# Editing a minibinder against a nitrite reductase small subunit

The target is the small subunit of an NAD(P)H-dependent nitrite reductase, or possibly one domain of it.

Target sequence: MADDVSSRSAQPGLVDAGPAADYRPGVPRLLSINGKEVGVVRWGDRFFAIWNHCPDQGGPLCAGTVRALLAGGLSGAHVHLSLDEARPTIACPWHHYEFDLETGRELRGGGRKAITYPVEVRNGRVYVKSGRAEHE

Its site combines strands carrying Arg67, Leu70, Leu83, His96 and Glu98 with loops, including the stretch from Gly72 to Leu81 and the one bearing Arg108. The binder, a helical protein of 66 residues, meets it with helices 1 and 3.

Starting binder: PPRVLREMKEAVRERFFYRFLRRNPSPEAYELYDRFLSKIDRADDIEELERPAEEFIRDYERLLAA

Modelled complex:
Amino acid sequence: MADDVSSRSAQPGLVDAGPAADYRPGVPRLLSINGKEVGVVRWGDRFFAIWNHCPDQGGPLCAGTVRALLAGGLSGAHVHLSLDEARPTIACPWHHYEFDLETGRELRGGGRKAITYPVEVRNGRVYVKSGRAEHE
Amino acid sequence: PPRVLREMKEAVRERFFYRFLRRNPSPEAYELYDRFLSKIDRADDIEELERPAEEFIRDYERLLAA
Repeated sequence: MADDVSSRSAQPGLVDAGPAADYRPGVPRLLSINGKEVGVVRWGDRFFAIWNHCPDQGGPLCAGTVRALLAGGLSGAHVHLSLDEARPTIACPWHHYEFDLETGRELRGGGRKAITYPVEVRNGRVYVKSGRAEHE
Repeated sequence: PPRVLREMKEAVRERFFYRFLRRNPSPEAYELYDRFLSKIDRADDIEELERPAEEFIRDYERLLAA
């Protein structure tokens, strides 16, 4: 039987996103999951999945830049800069709103939240939880 | 490490462009940003990025107040 990564009715709500080894760190790969375009991002040995839809105005979030979180104030008399390499972020290419890839929350308290999906790695393959076990 | 410094420079350039230039563009602001970029390009470690960032913010705020 030729099952694909698309949702079929009997599936348990996990979508096969391919071998982990095929992912270049920080480069989103787009997949169709229940009719939505979802970007899957490798960061070190972790994986993240985020809907390709910026909560600001619907821009193609996964065409944005993935970076380690740049920490540091842009106000005050003293600036301390650091990269938190454990926390990947993505910036929407339209207005450059930045989101934490793990939580989907907008950085610096903007209040917007992008839609994220749980990801697991099993036997060297990446699986994205669609949130629906038996429905397309 | 050189990779981390390179990534920091890229992140700083991008954030400052969008936080400052795109919000209030002007020839004077672009001149400040160009000088900022030159200092960022010459930095040899992360600590050397911080003073240019402080100077840019201060000069940009003075520009807006004028």

All structures and outcomes here are computed from a model, not measured. Each step edits the binder's working design, the best so far, and is compared with it.

## p.Glu10Leu/p.Ala11Val/p.Glu50Ile

What happens when three interface positions become more hydrophobic? Binding is predicted to weaken sharply, and no reliable arrangement emerges. Glu10 had formed a salt bridge with target Arg67, Ala11 had touched target Leu70, and Glu50 had hydrogen-bonded to the target's Leu81 backbone. Any of the three edits could be responsible.

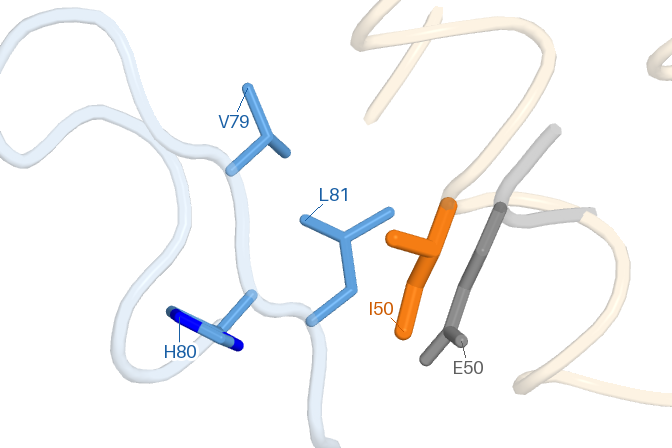
The p.Glu50Ile edit near target Val79, His80 and Leu81, with the old side chain gray, the new one orange and target residues blue. Dashes in these pictures mark polar contacts in a single prediction; the text follows the consensus of the predictions, so the two can differ.

## p.Val12Met/p.Arg15Tyr/p.Arg19Tyr

How does helix 1 fare with a methionine and two tyrosines? Predicted binding is about the same, so the starting sequence stays. Met12 adds contact with target Leu81, and both tyrosines lie against target Arg108 in place of like charges. However, Arg15's salt bridge to target Glu98 and its hydrogen bond to the Leu70 backbone disappear. Gains and losses may cancel.

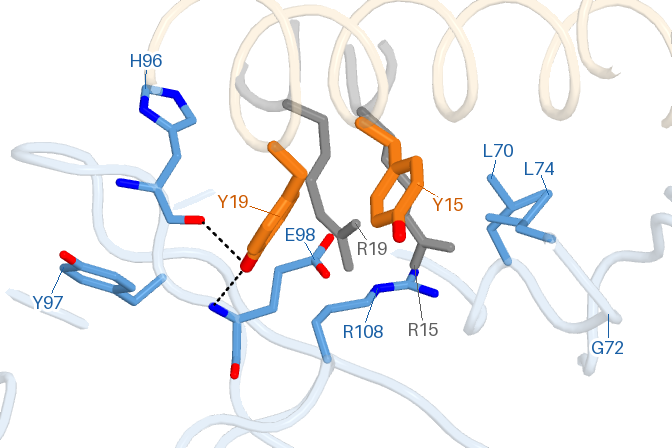
The p.Arg15Tyr/p.Arg19Tyr edits near target Leu70, Leu74, Glu98 and Arg108.

## p.Glu7Lys/p.Phe16Glu

What follows from reversing one charge and introducing another? The pair is expected to hurt badly, leaving the binding geometry uncertain. Lys7 could in principle relieve repulsion from target Glu85, but Glu16 puts a charge where a ring touched target Leu74. That mismatch is a plausible, unproven cause.

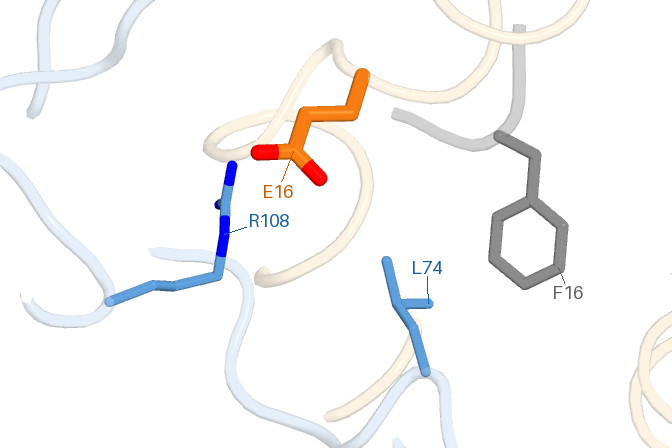
The p.Phe16Glu edit overlaid on the earlier pose, with target Leu74 and Arg108.

## p.Arg3Gln/p.Glu14Val/p.Arg19Ala

What if three charged side chains become neutral? This is computed to be highly unfavorable, with no dependable model of the complex. Arg3 had paired with target Glu85, Glu14 with target Arg67, and Arg19 had touched target Leu74. Removing two salt bridges at once may be too costly.

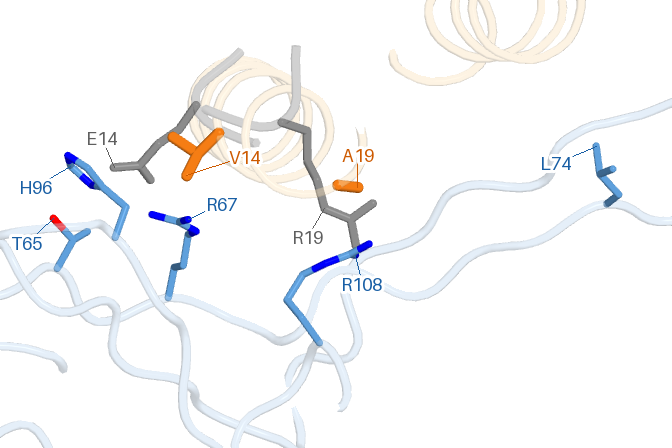
The p.Glu14Val/p.Arg19Ala edits near target Arg67, Leu74, His96 and Arg108.

## p.Glu14Asp/p.Arg15Tyr/p.Arg19Glu

How does a shorter acid do alongside two arginine replacements? The prediction hardly moves, and nothing is carried forward. Asp14 keeps the bridge to target Arg67 and hydrogen-bonds to target His96. Tyr15 again gives up the Glu98 bridge, while Glu19 only grazes target Arg108 despite its opposite charge. The binder's Arg3 and Glu10 also lose their bridges, perhaps offsetting any benefit.

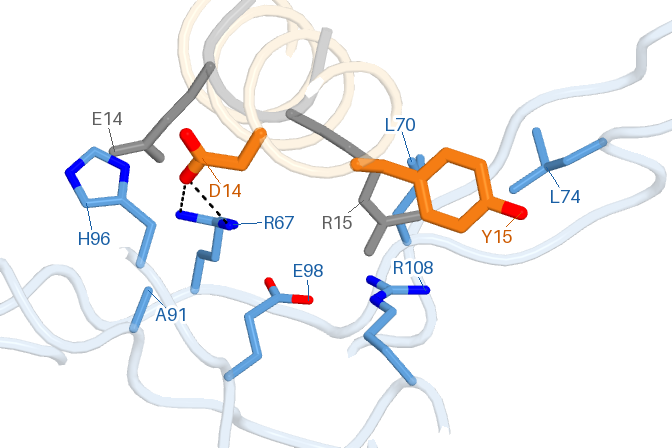
The p.Glu14Asp/p.Arg15Tyr edits near target Arg67, Leu70, His96 and Glu98.

## p.Glu50Arg/p.Glu54Arg

What do two charge reversals on helix 3 do? They are predicted to weaken binding greatly, and the binder cannot be placed with confidence. Glu50 and Glu54 had hydrogen-bonded to the target backbone at Leu81 and Val79. Carboxylates can accept bonds from backbone amides, whereas arginine's side chain donates, which may explain the loss.

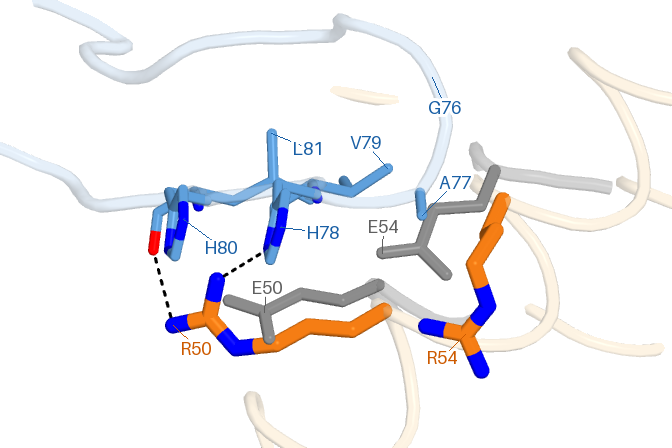
The p.Glu50Arg/p.Glu54Arg edits beside target His78, Val79, His80 and Leu81.

## p.Glu14Asp/p.Glu50His

How does Asp14 fare when paired with histidine at 50? A large loss of binding is predicted, again without a trustworthy structure. Asp14 has already shown it can reach target Arg67, so suspicion falls on His50, which may not reproduce glutamate's bond to the target's Leu81 backbone.

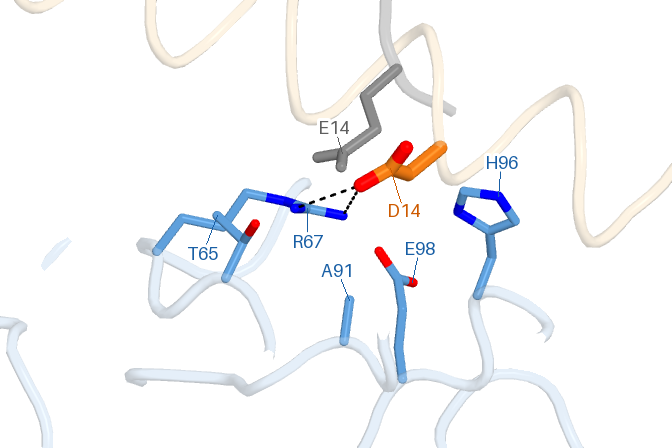
The p.Glu14Asp edit near target Thr65, Arg67 and His96.

## p.Glu54Asp/p.Leu63Ile

What comes of two conservative edits on helix 3? They are predicted to strengthen binding, and both enter the working design. The shorter Asp54 hydrogen-bonds to the target's His78 backbone, where Glu54 bonded to Val79. On helix 1, Arg15 gains a bond to the target's Gly72 backbone, and Phe16 shifts from Leu74 to Gly73. Position 63 makes no lasting target contact with either residue, so Asp54 is the likelier contributor, though it is not tested alone.

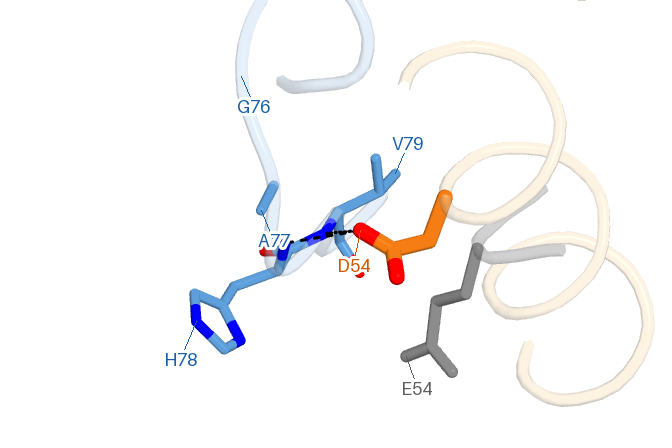
The p.Glu54Asp edit beside target Ala77, His78 and Val79.

## p.Met8Leu/p.Ile40Val/p.Ala53Leu

Does it matter which hydrophobic residues fill these positions? The swaps are expected to hurt considerably. Met8 had spanned target Leu70, Leu81, Ser82 and Leu83, but the branched Leu8 reaches only the last two. Leu53 adds contact with target Leu81, and position 40, on helix 2, stays away from the target. Methionine's lost reach may matter most.

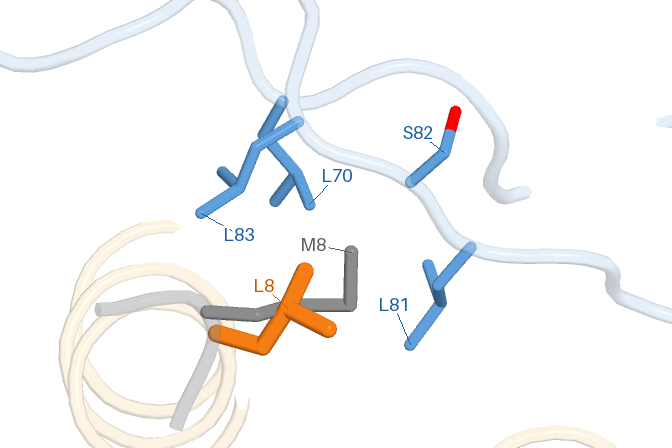
The p.Met8Leu edit among target Leu70, Leu81, Ser82 and Leu83.

## p.Glu10Asp/p.Phe16Thr/p.Phe20Ser

What if an acid shortens and two rings give way to small polar groups? The result is computed to be strongly unfavorable, with no settled binding mode. Glu10 had bridged to target Arg67, Phe16 had covered target Gly73, and Phe20 had brushed Gly73 and Leu74. Losing the rings could uncover this loop or destabilize the binder itself.

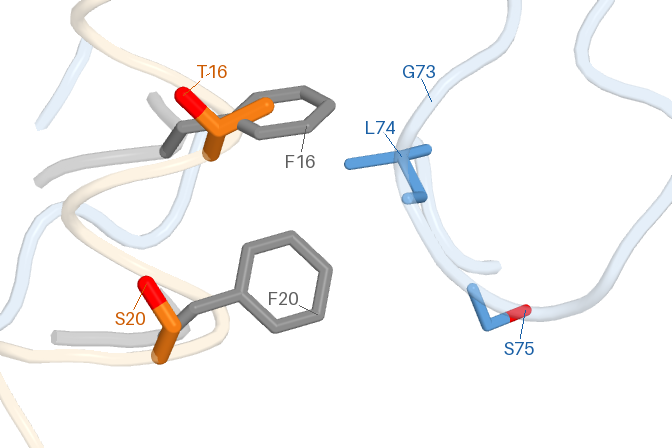
The p.Phe16Thr/p.Phe20Ser edits overlaid on the earlier pose, with target Gly73, Leu74 and Ser75.

## p.Glu14Asp/p.Arg19Asn/p.Phe20Tyr

What do two shorter side chains and an added hydroxyl bring? They are expected to help, and all three join Asp54 and Ile63 in the working design. Tyr20 hydrogen-bonds to the target backbone at Gly73, Leu74 and Ser75, a loop that phenylalanine only skimmed. Asn19 replaces a like charge near target Arg108 with a hydrogen bond to it. Asp14 retains the Arg67 bridge, although Glu10 loses its own. The new bonds plausibly explain the gain, but no single edit can claim it.

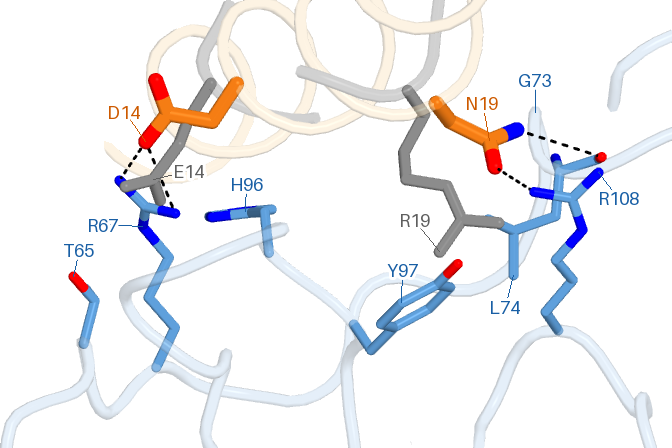
The p.Glu14Asp/p.Arg19Asn edits near target Arg67, His96 and Arg108.

## p.Met8Leu/p.Phe17Tyr/p.Arg22Leu

How does Leu8 do with different partners? Binding is predicted to weaken markedly. Leu8 again misses target Leu70, and Leu22 forfeits arginine's hydrogen bond to the target's Trp94 backbone. Position 17 has no persistent target contact before or after. The binder's Asn19 also loses its bond to target Arg108, so the damage appears widespread.

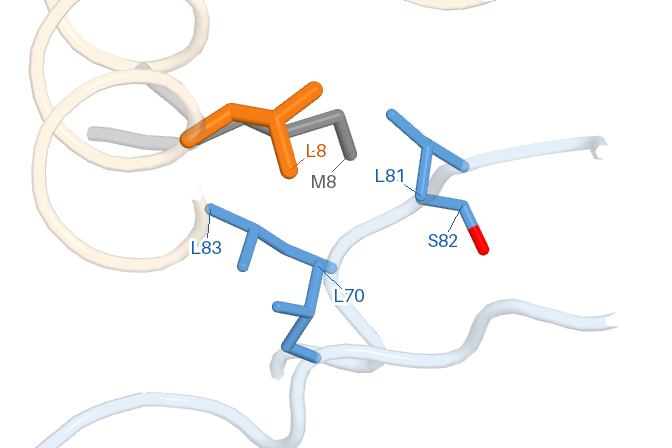
The p.Met8Leu edit near target Leu70, Leu81 and Leu83.

## p.Phe17Tyr/p.Ile57Asn

What if both positions become more polar? This is expected to hurt substantially. Asn57 gains a hydrogen bond to the target's Leu74 backbone but gives up isoleucine's contact with Gly73, which the binder's Phe16 and Tyr20 also stop covering. Nonpolar cover there may outweigh one bond, although Tyr17, still off the interface, could act through the fold.

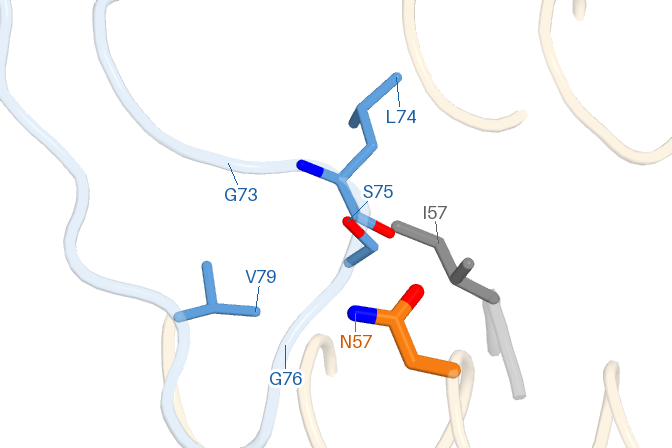
The p.Ile57Asn edit beside target Gly73, Leu74 and Ser75.

## p.Glu10Ser/p.Arg15Tyr/p.Asp54Glu

What happens with two hydroxyl-bearing residues and a return to Glu54? The combination is computed to be unfavorable. Ser10 hydrogen-bonds to target Arg67, but Tyr15 lacks arginine's Glu98 bridge and its bonds to the target's Leu70 and Gly72 backbone. Glu54 bonds to Val79 but not His78. Since earlier Tyr15 variants broke even, the cost may lie in undoing the newer Gly72 and His78 bonds.

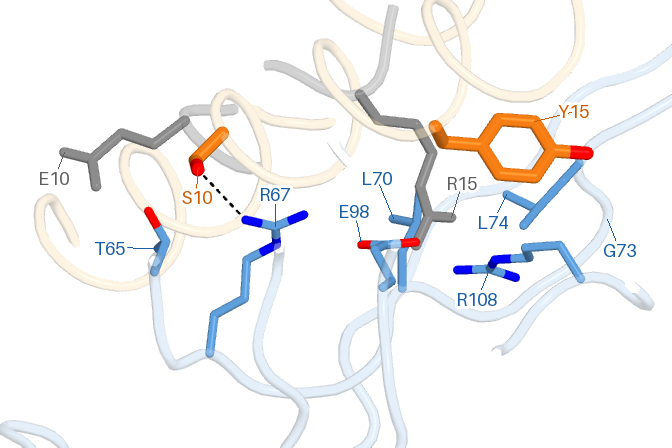
The p.Glu10Ser/p.Arg15Tyr edits near target Arg67, Leu70, Glu98 and Arg108.

## p.Ala53Leu/p.Ile57Asn

How do added bulk and added polarity combine on helix 3? A steep drop in binding is predicted, and the complex has no well-defined arrangement. Ala53 had sat against target Val79, and Ile57 against Gly73. Crowding at one and lost cover at the other are both possible, and each edit has appeared in another poorly performing variant.

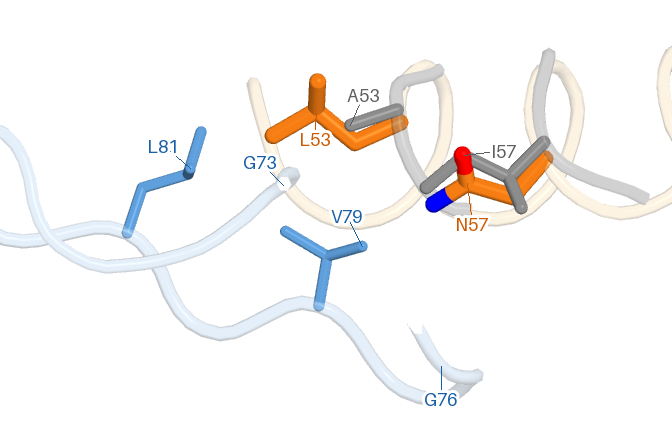
The p.Ala53Leu/p.Ile57Asn edits overlaid on the earlier pose, with target Gly73, Val79 and Leu81.

## p.Phe16His/p.Arg23Asp/p.Asp54Trp

What results from two ring substitutions and a charge reversal? They are predicted to weaken binding severely. His16 leaves target Gly73. Asp23 removes a like charge near target Arg108 but loses contact with Tyr97. Trp54 touches target Leu74, Ala77 and Val79, yet lacks aspartate's backbone bonds, which the extra bulk apparently cannot replace.

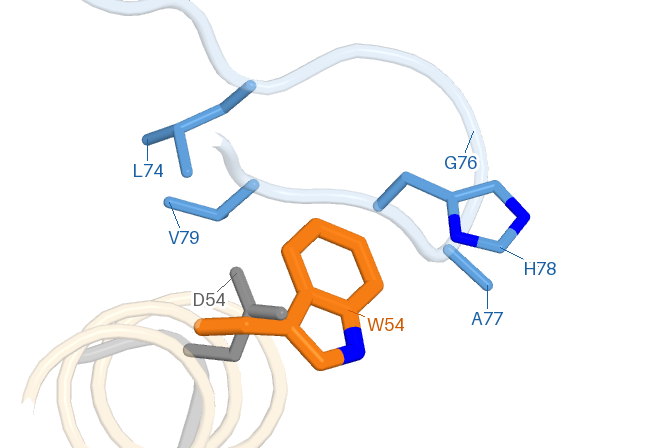
The p.Asp54Trp edit beside target Leu74, Ala77, His78 and Val79.

## The resulting design

The best design carries p.Glu14Asp/p.Arg19Asn/p.Phe20Tyr/p.Glu54Asp/p.Leu63Ile. It is predicted to bind far more strongly than the start, with a confidently modelled interface.

Final binder: PPRVLREMKEAVRDRFFYNYLRRNPSPEAYELYDRFLSKIDRADDIEELERPADEFIRDYERILAA

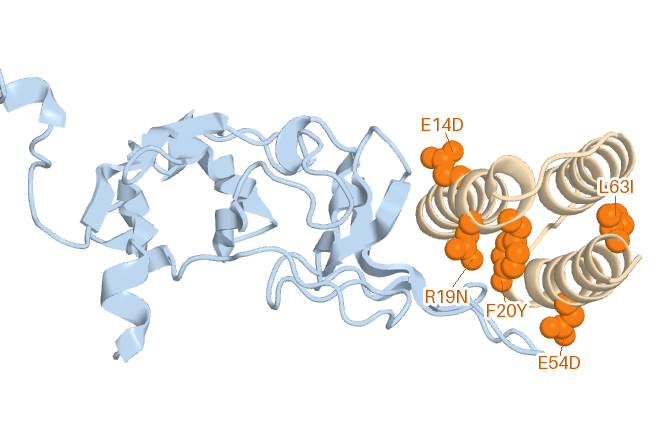
The final complex, with the target pale blue, the binder pale orange and side chains that differ from the start as orange spheres.

## What this target wants

The predictions favor hydrogen bonds to the target's exposed backbone: from binder Tyr20 to Gly73 through Ser75, Asp54 to His78 and Val79, Glu50 to Leu81, Arg15 to Leu70 and Gly72, and Arg22 to Trp94. They also favor an acid at 14 facing target Arg67, Arg15 paired with Glu98, and a neutral polar residue at 19 beside Arg108.

The preferred nonpolar contacts are a long, flexible Met8 across target Leu70, Leu81 and Leu83, a small Ala53 against Val79, and Phe16 and Ile57 over Gly73.

Because edits always came in groups, the cautions are inferences. The predictions argue against replacing the acids at 50 and 54 with basic or bulky residues, putting polar residues at 16 or 57, and using leucine at 8 or 53.